The starting design is a 64-residue minibinder that lays its third and fourth helices, with the neighboring loops, across several strands and a helix of a VRR-NUC domain-containing protein from Candidatus Marsarchaeota. None of the binders described here has been made or assayed; all structures and binding effects are predictions.

Target sequence: MSNYTKGRAREYRVKKKLEEEGALWVVRSYGSHGLFDLTAVFPDGTRLIQVKKDYMSPKERRKLEAFARRLRAKNISVEVWFTSPRLRVERFRGSP

Starting binder sequence: METIEELKESPEVKEVMEEIVKSNGFDEEDEKDMKQIVTAMIKGVYENGLTKEILVKALRLFVE

Co-folded model of the target and the binder:
């Protein structure tokens, strides 16, 4: 299984989990240099998500943290989801 | 239905984008990242057969 196909499988797993949690829709970002792999829209807010297997570099982490610190809206969260060994979520100043 | 580019260039979307930038104090680099998020949301609205009104409602959560 290619790295591209494995990456898509991880994103699909996270998308399904977000739908189970009540997302109205979950959208994949394609073909662009973006901070986020998924955008999940909920009735009361939006979660901006990067999906990783088990590691995020300090450089990538700093970029997400910087963007999250600039967001003044209370209903938007910046998150990293790690899929291995278990599904785990880190949130970057998106709440409270 | 409007195309992805037509949604992106619509007055309603442009107006809310301006409000997002202003309310959050985004610089040019933040605005670039936000535009990519908006593009993803437009694609999601288009692919799911949703409306511009739903898109704008979702975008307005970034202002609050």
């Amino acid at each position: 299984m290619s790295n591209y196909t494995k990456g898509r499988a991880r994103e699909y797993r996270v998308k399904k989990k977000l739908e189970e949690e009540g997302a109205l829709w979950v959208v994949r970002s394609y073909g662009s240099h973006g901070l986020f792999d998924l955008t999940a829209v909920f009735p009361d807010g939006t979660r901006l998500i990067q999906v990783k297997k088990d590691y995020m570099s300090p450089k990538e982490r700093r970029k997400l943290e910087a963007f999250a610190r600039r967001l003044r809206a209370k209903n938007i969260s910046v998150e990293v989801w790690f899929t291995s060994p278990r599904l785990r979520v880190e949130r970057f100043r998106g709440s409270p | 239905m409007e195309t992805i580019e037509e949604l992106k260039e619509s007055p309603e979307v442009k107006e809310v984008m301006e409000e997002i930038v202003k309310s959050n104090g985004f610089d040019e680099e933040d605005e670039k990242d936000m535009k990519q998020i908006v593009t993803a949301m437009i694609k999601g609205v288009y692919e799911n057969g949703l409306t511009k009104e739903i898109l704008v409602k979702a975008l307005r959560l970034f202002v609050e």

At the center of the interface, binder Ile37 rests against target Phe36, Leu48 and Phe67, and binder Phe62 against target Thr46, Leu48 and Ile76. On one flank, binder Phe26 covers target Phe67, Arg70 and Leu71, while binder Asp27 and Asp30 form salt bridges with that arginine. On the other, binder Val45, Leu50 and Ile54 gather around target Trp25. Each round mutates the parent, the best binder so far.

With D27E and I37P, the predicted affinity for the target falls. Binder Glu27 touches target Arg70 without the former salt bridge, and Pro37 keeps target Phe36 and Leu48 but loses Phe67. Proline may also strain the third helix, although the two mutations cannot be judged separately.

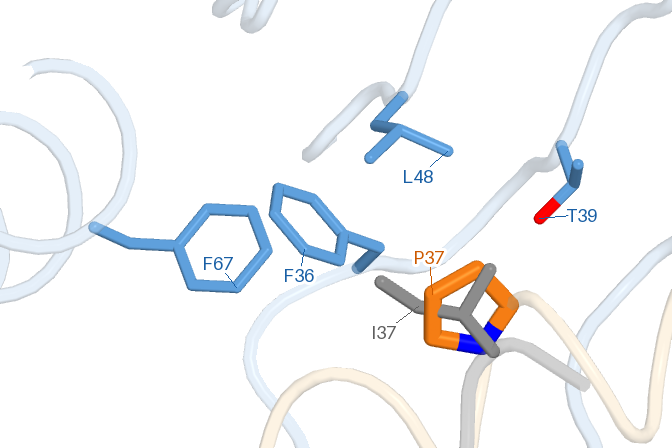
I37P beside target Phe36, Leu48 and Phe67, with the old side chain gray, the new one orange and target residues blue. In every panel, a dashed line is a polar contact in that particular model; the text goes by what most predictions agree on, which may be fewer bonds.

If D30K and A40K were made, binding would probably be severely compromised. The variant cannot be placed reliably, so its contacts are unknown. Plausibly, binder Lys30 repels target Arg70, which aspartate attracts, and Lys40 is too long for alanine's place against target Val27.

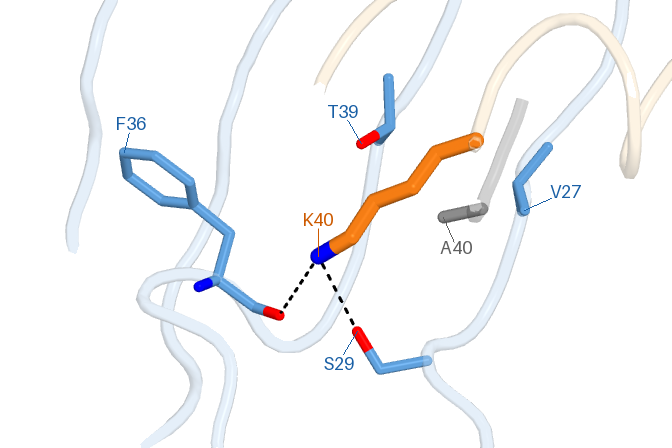
A40K with target Val27, Ser29, Phe36 and Thr39.

In the next round, M41T and E64M are predicted to weaken binding. In the parent, Met41 lies against target Thr39, while Glu64 only grazes the target loop around Ala73. No dependable arrangement emerges for the variant, but a short threonine may fail to fill methionine's space.

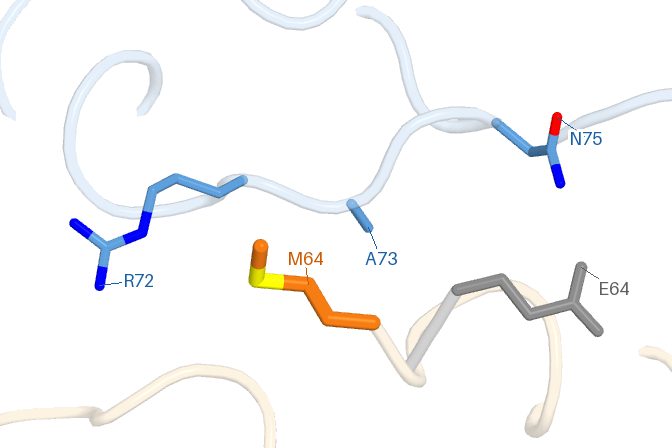
E64M near target Arg72, Ala73 and Asn75.

For I54V with V63F, the computed verdict is poorer binding. Binder Phe63 gains a contact with target Ile76, but the shortened Val54 lets go of target Trp25. Elsewhere, binder Asp27 loses its salt bridge, and binder Met34 replaces Asp33 and Ile37 against target Phe67, suggesting a shift across the interface.

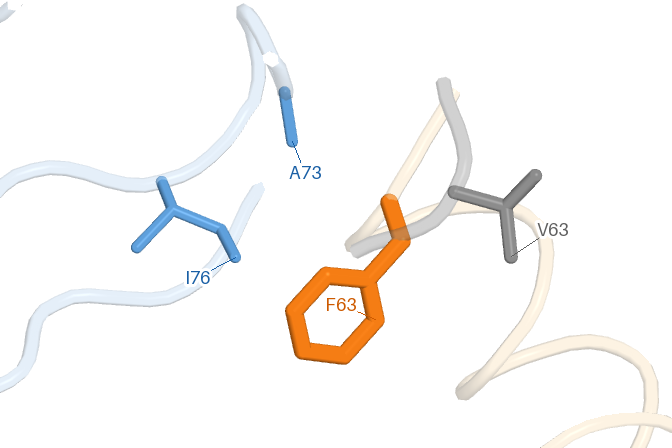
V63F beside target Ala73 and Ile76.

One would expect the variant carrying F26Y and L61D to bind about as tightly as the parent. Binder Tyr26 retains target Leu71 but gives up Phe67 and Arg70. Binder Asp61 keeps leucine's contact with target Gly45, adds Asn75 and Ile76, and hydrogen-bonds to Thr46, so gains and losses may cancel. The parent is retained.

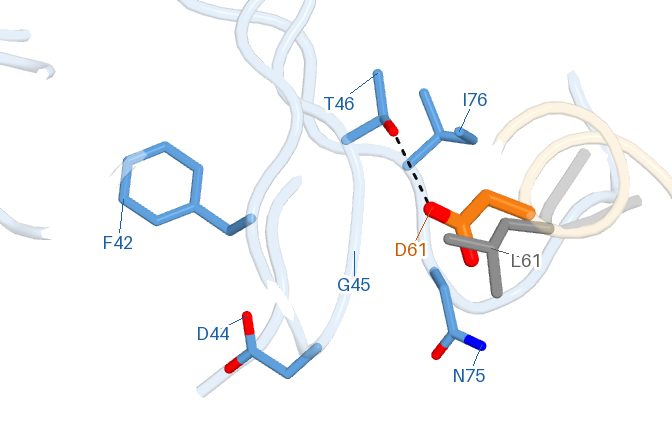
L61D among target Gly45, Thr46, Asn75 and Ile76.

The pair A58V and F62Y is predicted to be strongly unfavorable for binding. The parent's Ala58 scarcely reaches target Trp25 and Val41, and the variant has no trustworthy bound structure to compare. Valine's modest helix propensity could contribute, as could a hydroxyl introduced beside the nonpolar target Leu48 and Ile76.

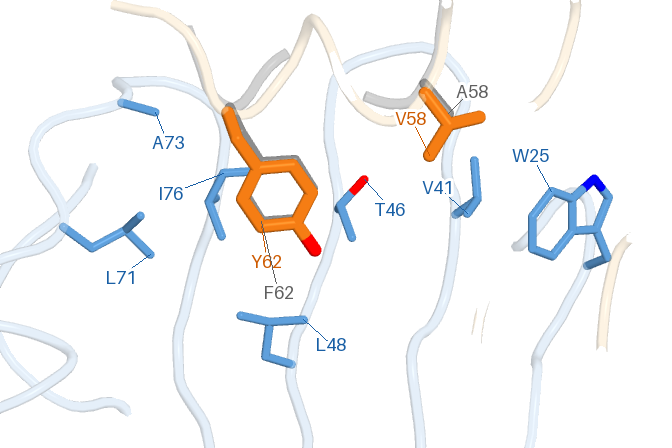
A58V and F62Y with target Trp25, Val41, Leu48 and Ile76.

With G25P and A58L, the modelled affinity rises, and this variant becomes the parent. Where glycine makes no lasting contact, binder Pro25 leans on target Arg70 and Arg72 and may stiffen its loop. Binder Leu58 now meets target Trp25, as does binder Asn48, although binder Ile54 and Leu61 loosen their contacts. Added nonpolar surface at either mutated site could explain the gain.

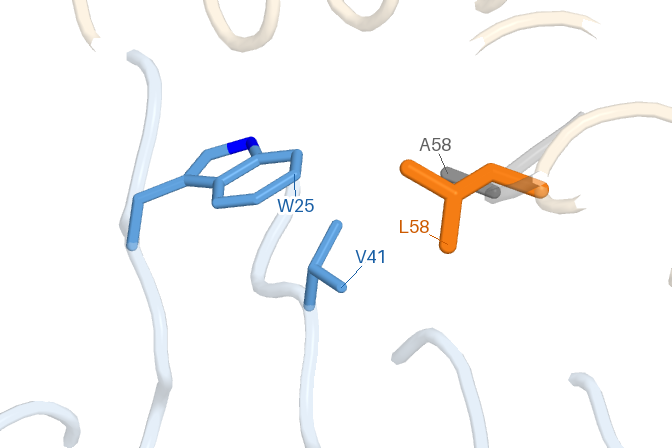
A58L beside target Trp25 and Val41.

If D33L and A40P were introduced, binding would probably suffer greatly. Locally, contacts increase: binder Leu33 adds target Phe36 to Leu35 and Phe67, and Pro40 settles against target Val27. However, binder Gln36 loses its hydrogen bond to the backbone of target Gly34, and binder Met41 and Lys43 also lose contacts. A proline distorting the third helix is one reasonable explanation.

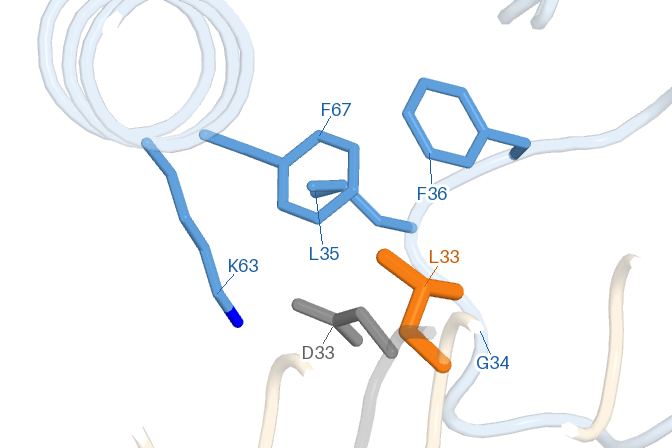
D33L among target Leu35, Phe36, Lys63 and Phe67.

The calculations predict that N24D and D30E weaken binding sharply. In the parent, Asn24 touches target Leu71 and hydrogen-bonds to the backbone of target Arg72, while Asp30 pairs with target Arg70. The variant's placement is uncertain, but aspartate lacks asparagine's hydrogen-bond donor, and the longer glutamate may misalign the salt bridge.

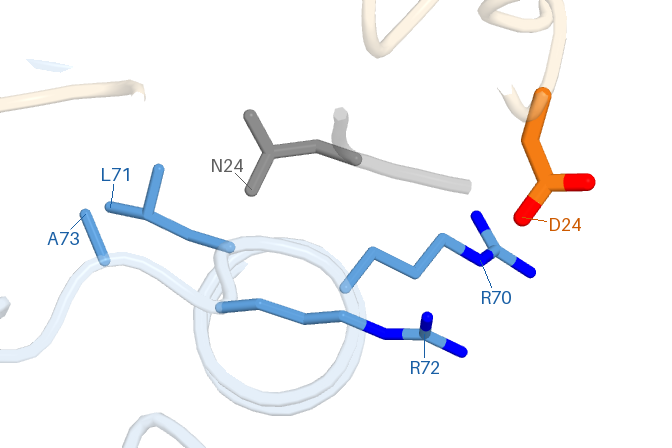
N24D laid onto the earlier design's pose, near target Arg70, Leu71 and Arg72.

The predicted verdict on N48E with F62Y is weaker binding. Binder Glu48 still touches target Trp25, and Tyr62 still meets target Leu48 and Ile76, so the contacts explain little. Both variants containing Tyr62 fare poorly, which hints at a cost for burying its hydroxyl, though neither isolates it.

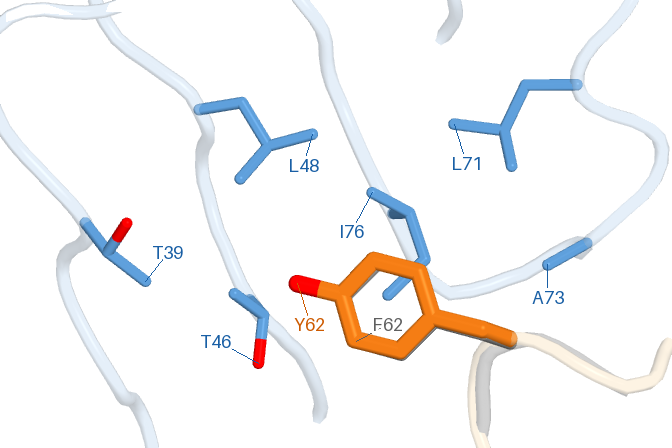
F62Y among target Thr46, Leu48 and Ile76.

One would expect D30M with G44I to bind much as the parent does, and neither is kept. Binder Met30 trades the salt bridge for packing along target Ala66, Phe67 and Arg70, while Ile44 reaches target Trp25 and Val27, which glycine hardly touches. Lost polar contacts, including those of binder Asp27 and Gln36, may offset the added packing.

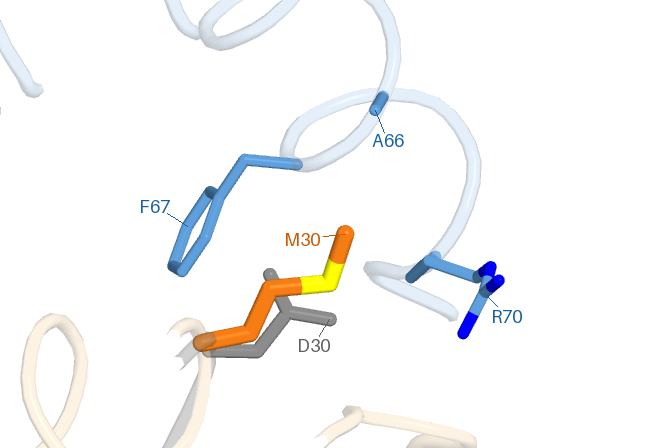
D30M alongside target Ala66, Phe67 and Arg70.

Together, Q36N and L50Q are favorable for predicted binding, and both are carried forward. Binder Gln50 hydrogen-bonds to target Trp25, which the parent's leucine only brushes. The shorter Asn36 gives up the backbone hydrogen bond to target Gly34. The new bond is an appealing explanation, but the paired change leaves the credit unassigned.

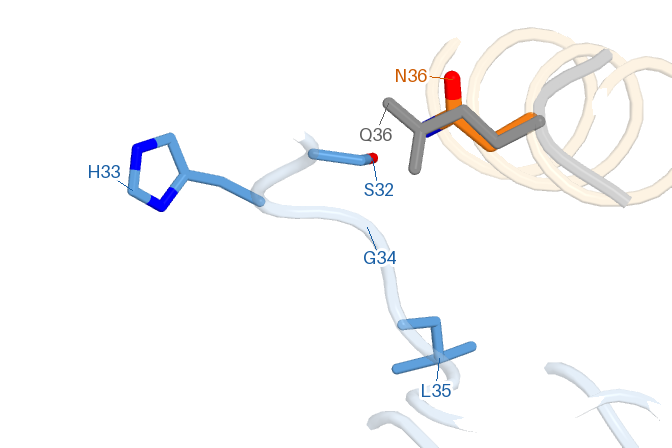
Q36N near target His33, Gly34 and Leu35.

With A40T alone, the computed affinity increases, giving a new parent. Alanine makes only glancing contacts here, whereas binder Thr40 sits against target Ser29 and hydrogen-bonds to the backbone of target Tyr30. Binder Asn36 and Lys43 gain hydrogen bonds to the target backbone at Tyr30 and Arg28, respectively, and binder Asp33 forms a salt bridge with target Lys63. A small polar side chain thus seems to seat the whole helix better.

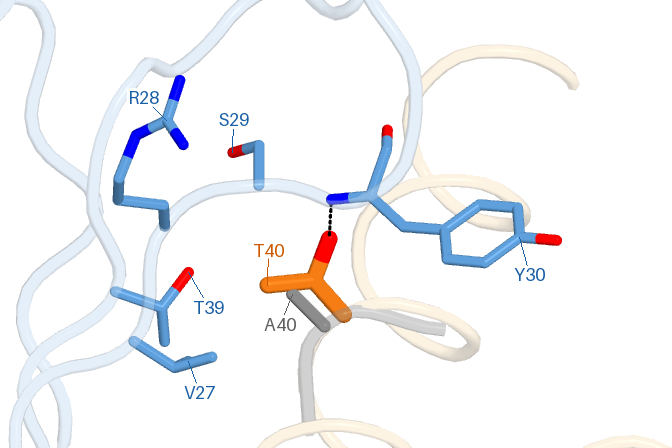
A40T with target Arg28, Ser29 and Tyr30.

If F26L and E29Y were made, binding would probably be impaired. Binder Leu26 keeps target Arg70 but misses Phe67 and Leu71, both of which phenylalanine covers. Binder Tyr29 abandons glutamate's salt bridge with target Lys63, and the bridge from binder Asp33 disappears too. Reduced packing and lost charge pairing could both matter.

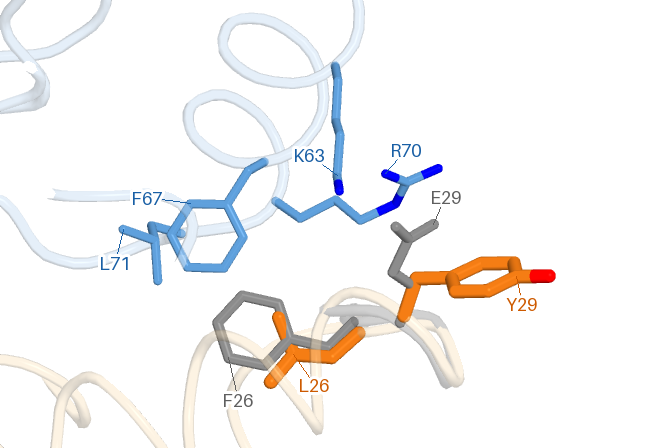
F26L and E29Y with target Lys63, Phe67, Arg70 and Leu71.

On its own, L61M is predicted to leave binding essentially unchanged, and it is not adopted. Leucine skims target Gly45, Thr46, Ala73 and Ile76, while methionine rests on target Asn75. This binder position appears peripheral and fairly tolerant.

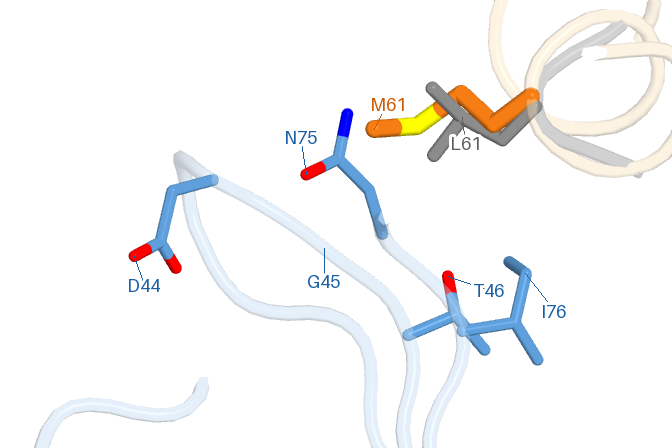
L61M near target Gly45, Thr46, Asn75 and Ile76.

For E29Q with E64M, the modelled verdict is steady binding, so the parent stays. Binder Gln29 leaves target Lys63, which loses both salt bridges, while binder Met64 turns a faint contact with target Arg72 into a firm one. Either these effects balance, or the bridges contribute little.

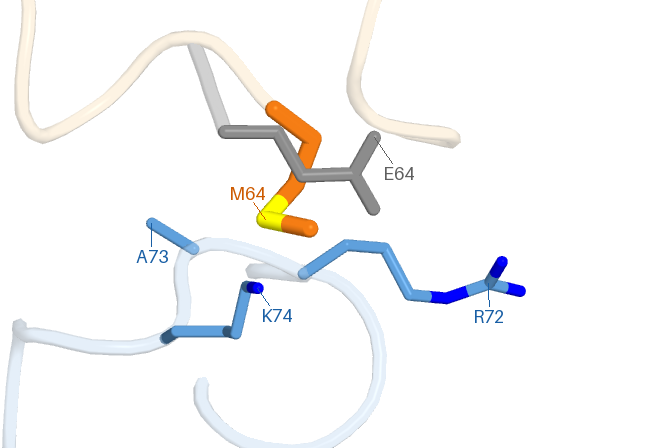
E64M beside target Arg72, Ala73 and Lys74.

One would expect the D27N and I37V variant to hold the target about as tightly as the parent, which it does not replace. Neutral Asn27 loses the salt bridge to target Arg70, and Val37 keeps target Phe36 and Leu48 but falls short of Phe67. The contacts do not explain why these losses cost so little.

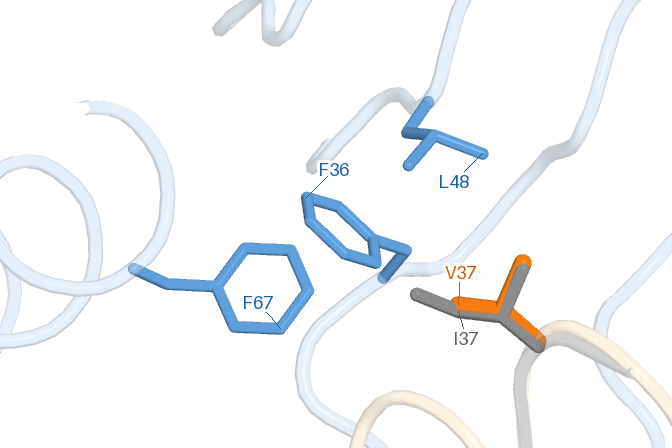
I37V with target Phe36, Leu48 and Phe67.

The best design overall carries G25P, Q36N, A40T, L50Q and A58L. It is predicted to bind far better than the starting design, with a confidently modelled interface.

Final binder sequence: METIEELKESPEVKEVMEEIVKSNPFDEEDEKDMKNIVTTMIKGVYENGQTKEILVKLLRLFVE

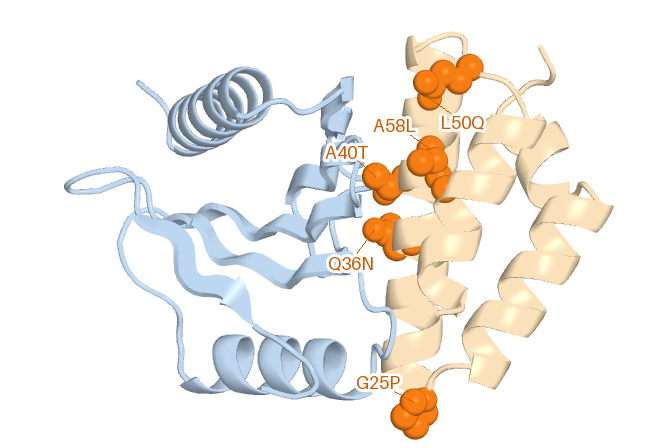
The final complex, with the target pale blue, the binder pale orange and side chains that differ from the start as orange spheres.

Against this target, the predictions favor a nonpolar center: phenylalanine at binder positions 26 and 62 and isoleucine, or perhaps valine, at 37, covering target Phe36, Leu48, Phe67, Leu71 and Ile76. Binder Met41 and Leu58 extend this surface to target Val41 in the final model, while binder Val45, Asn48 and the hydrogen-bonding Gln50 surround target Trp25. The clearest single preference is for threonine at binder position 40, which joins Asn36 and Lys43 in bonding to the target backbone. Near target Arg70 and Arg72, the favored binder has Asn24, Pro25 and neighboring acidic side chains, although individual salt bridges appear dispensable.

The predictions argue against proline within the binder's third helix, lysines at positions 30 and 40, tyrosine at 62, aspartate at 24, and smaller side chains at 26 and 41. Each of these cautions comes from paired mutations, so it is less certain than the preference for Thr40.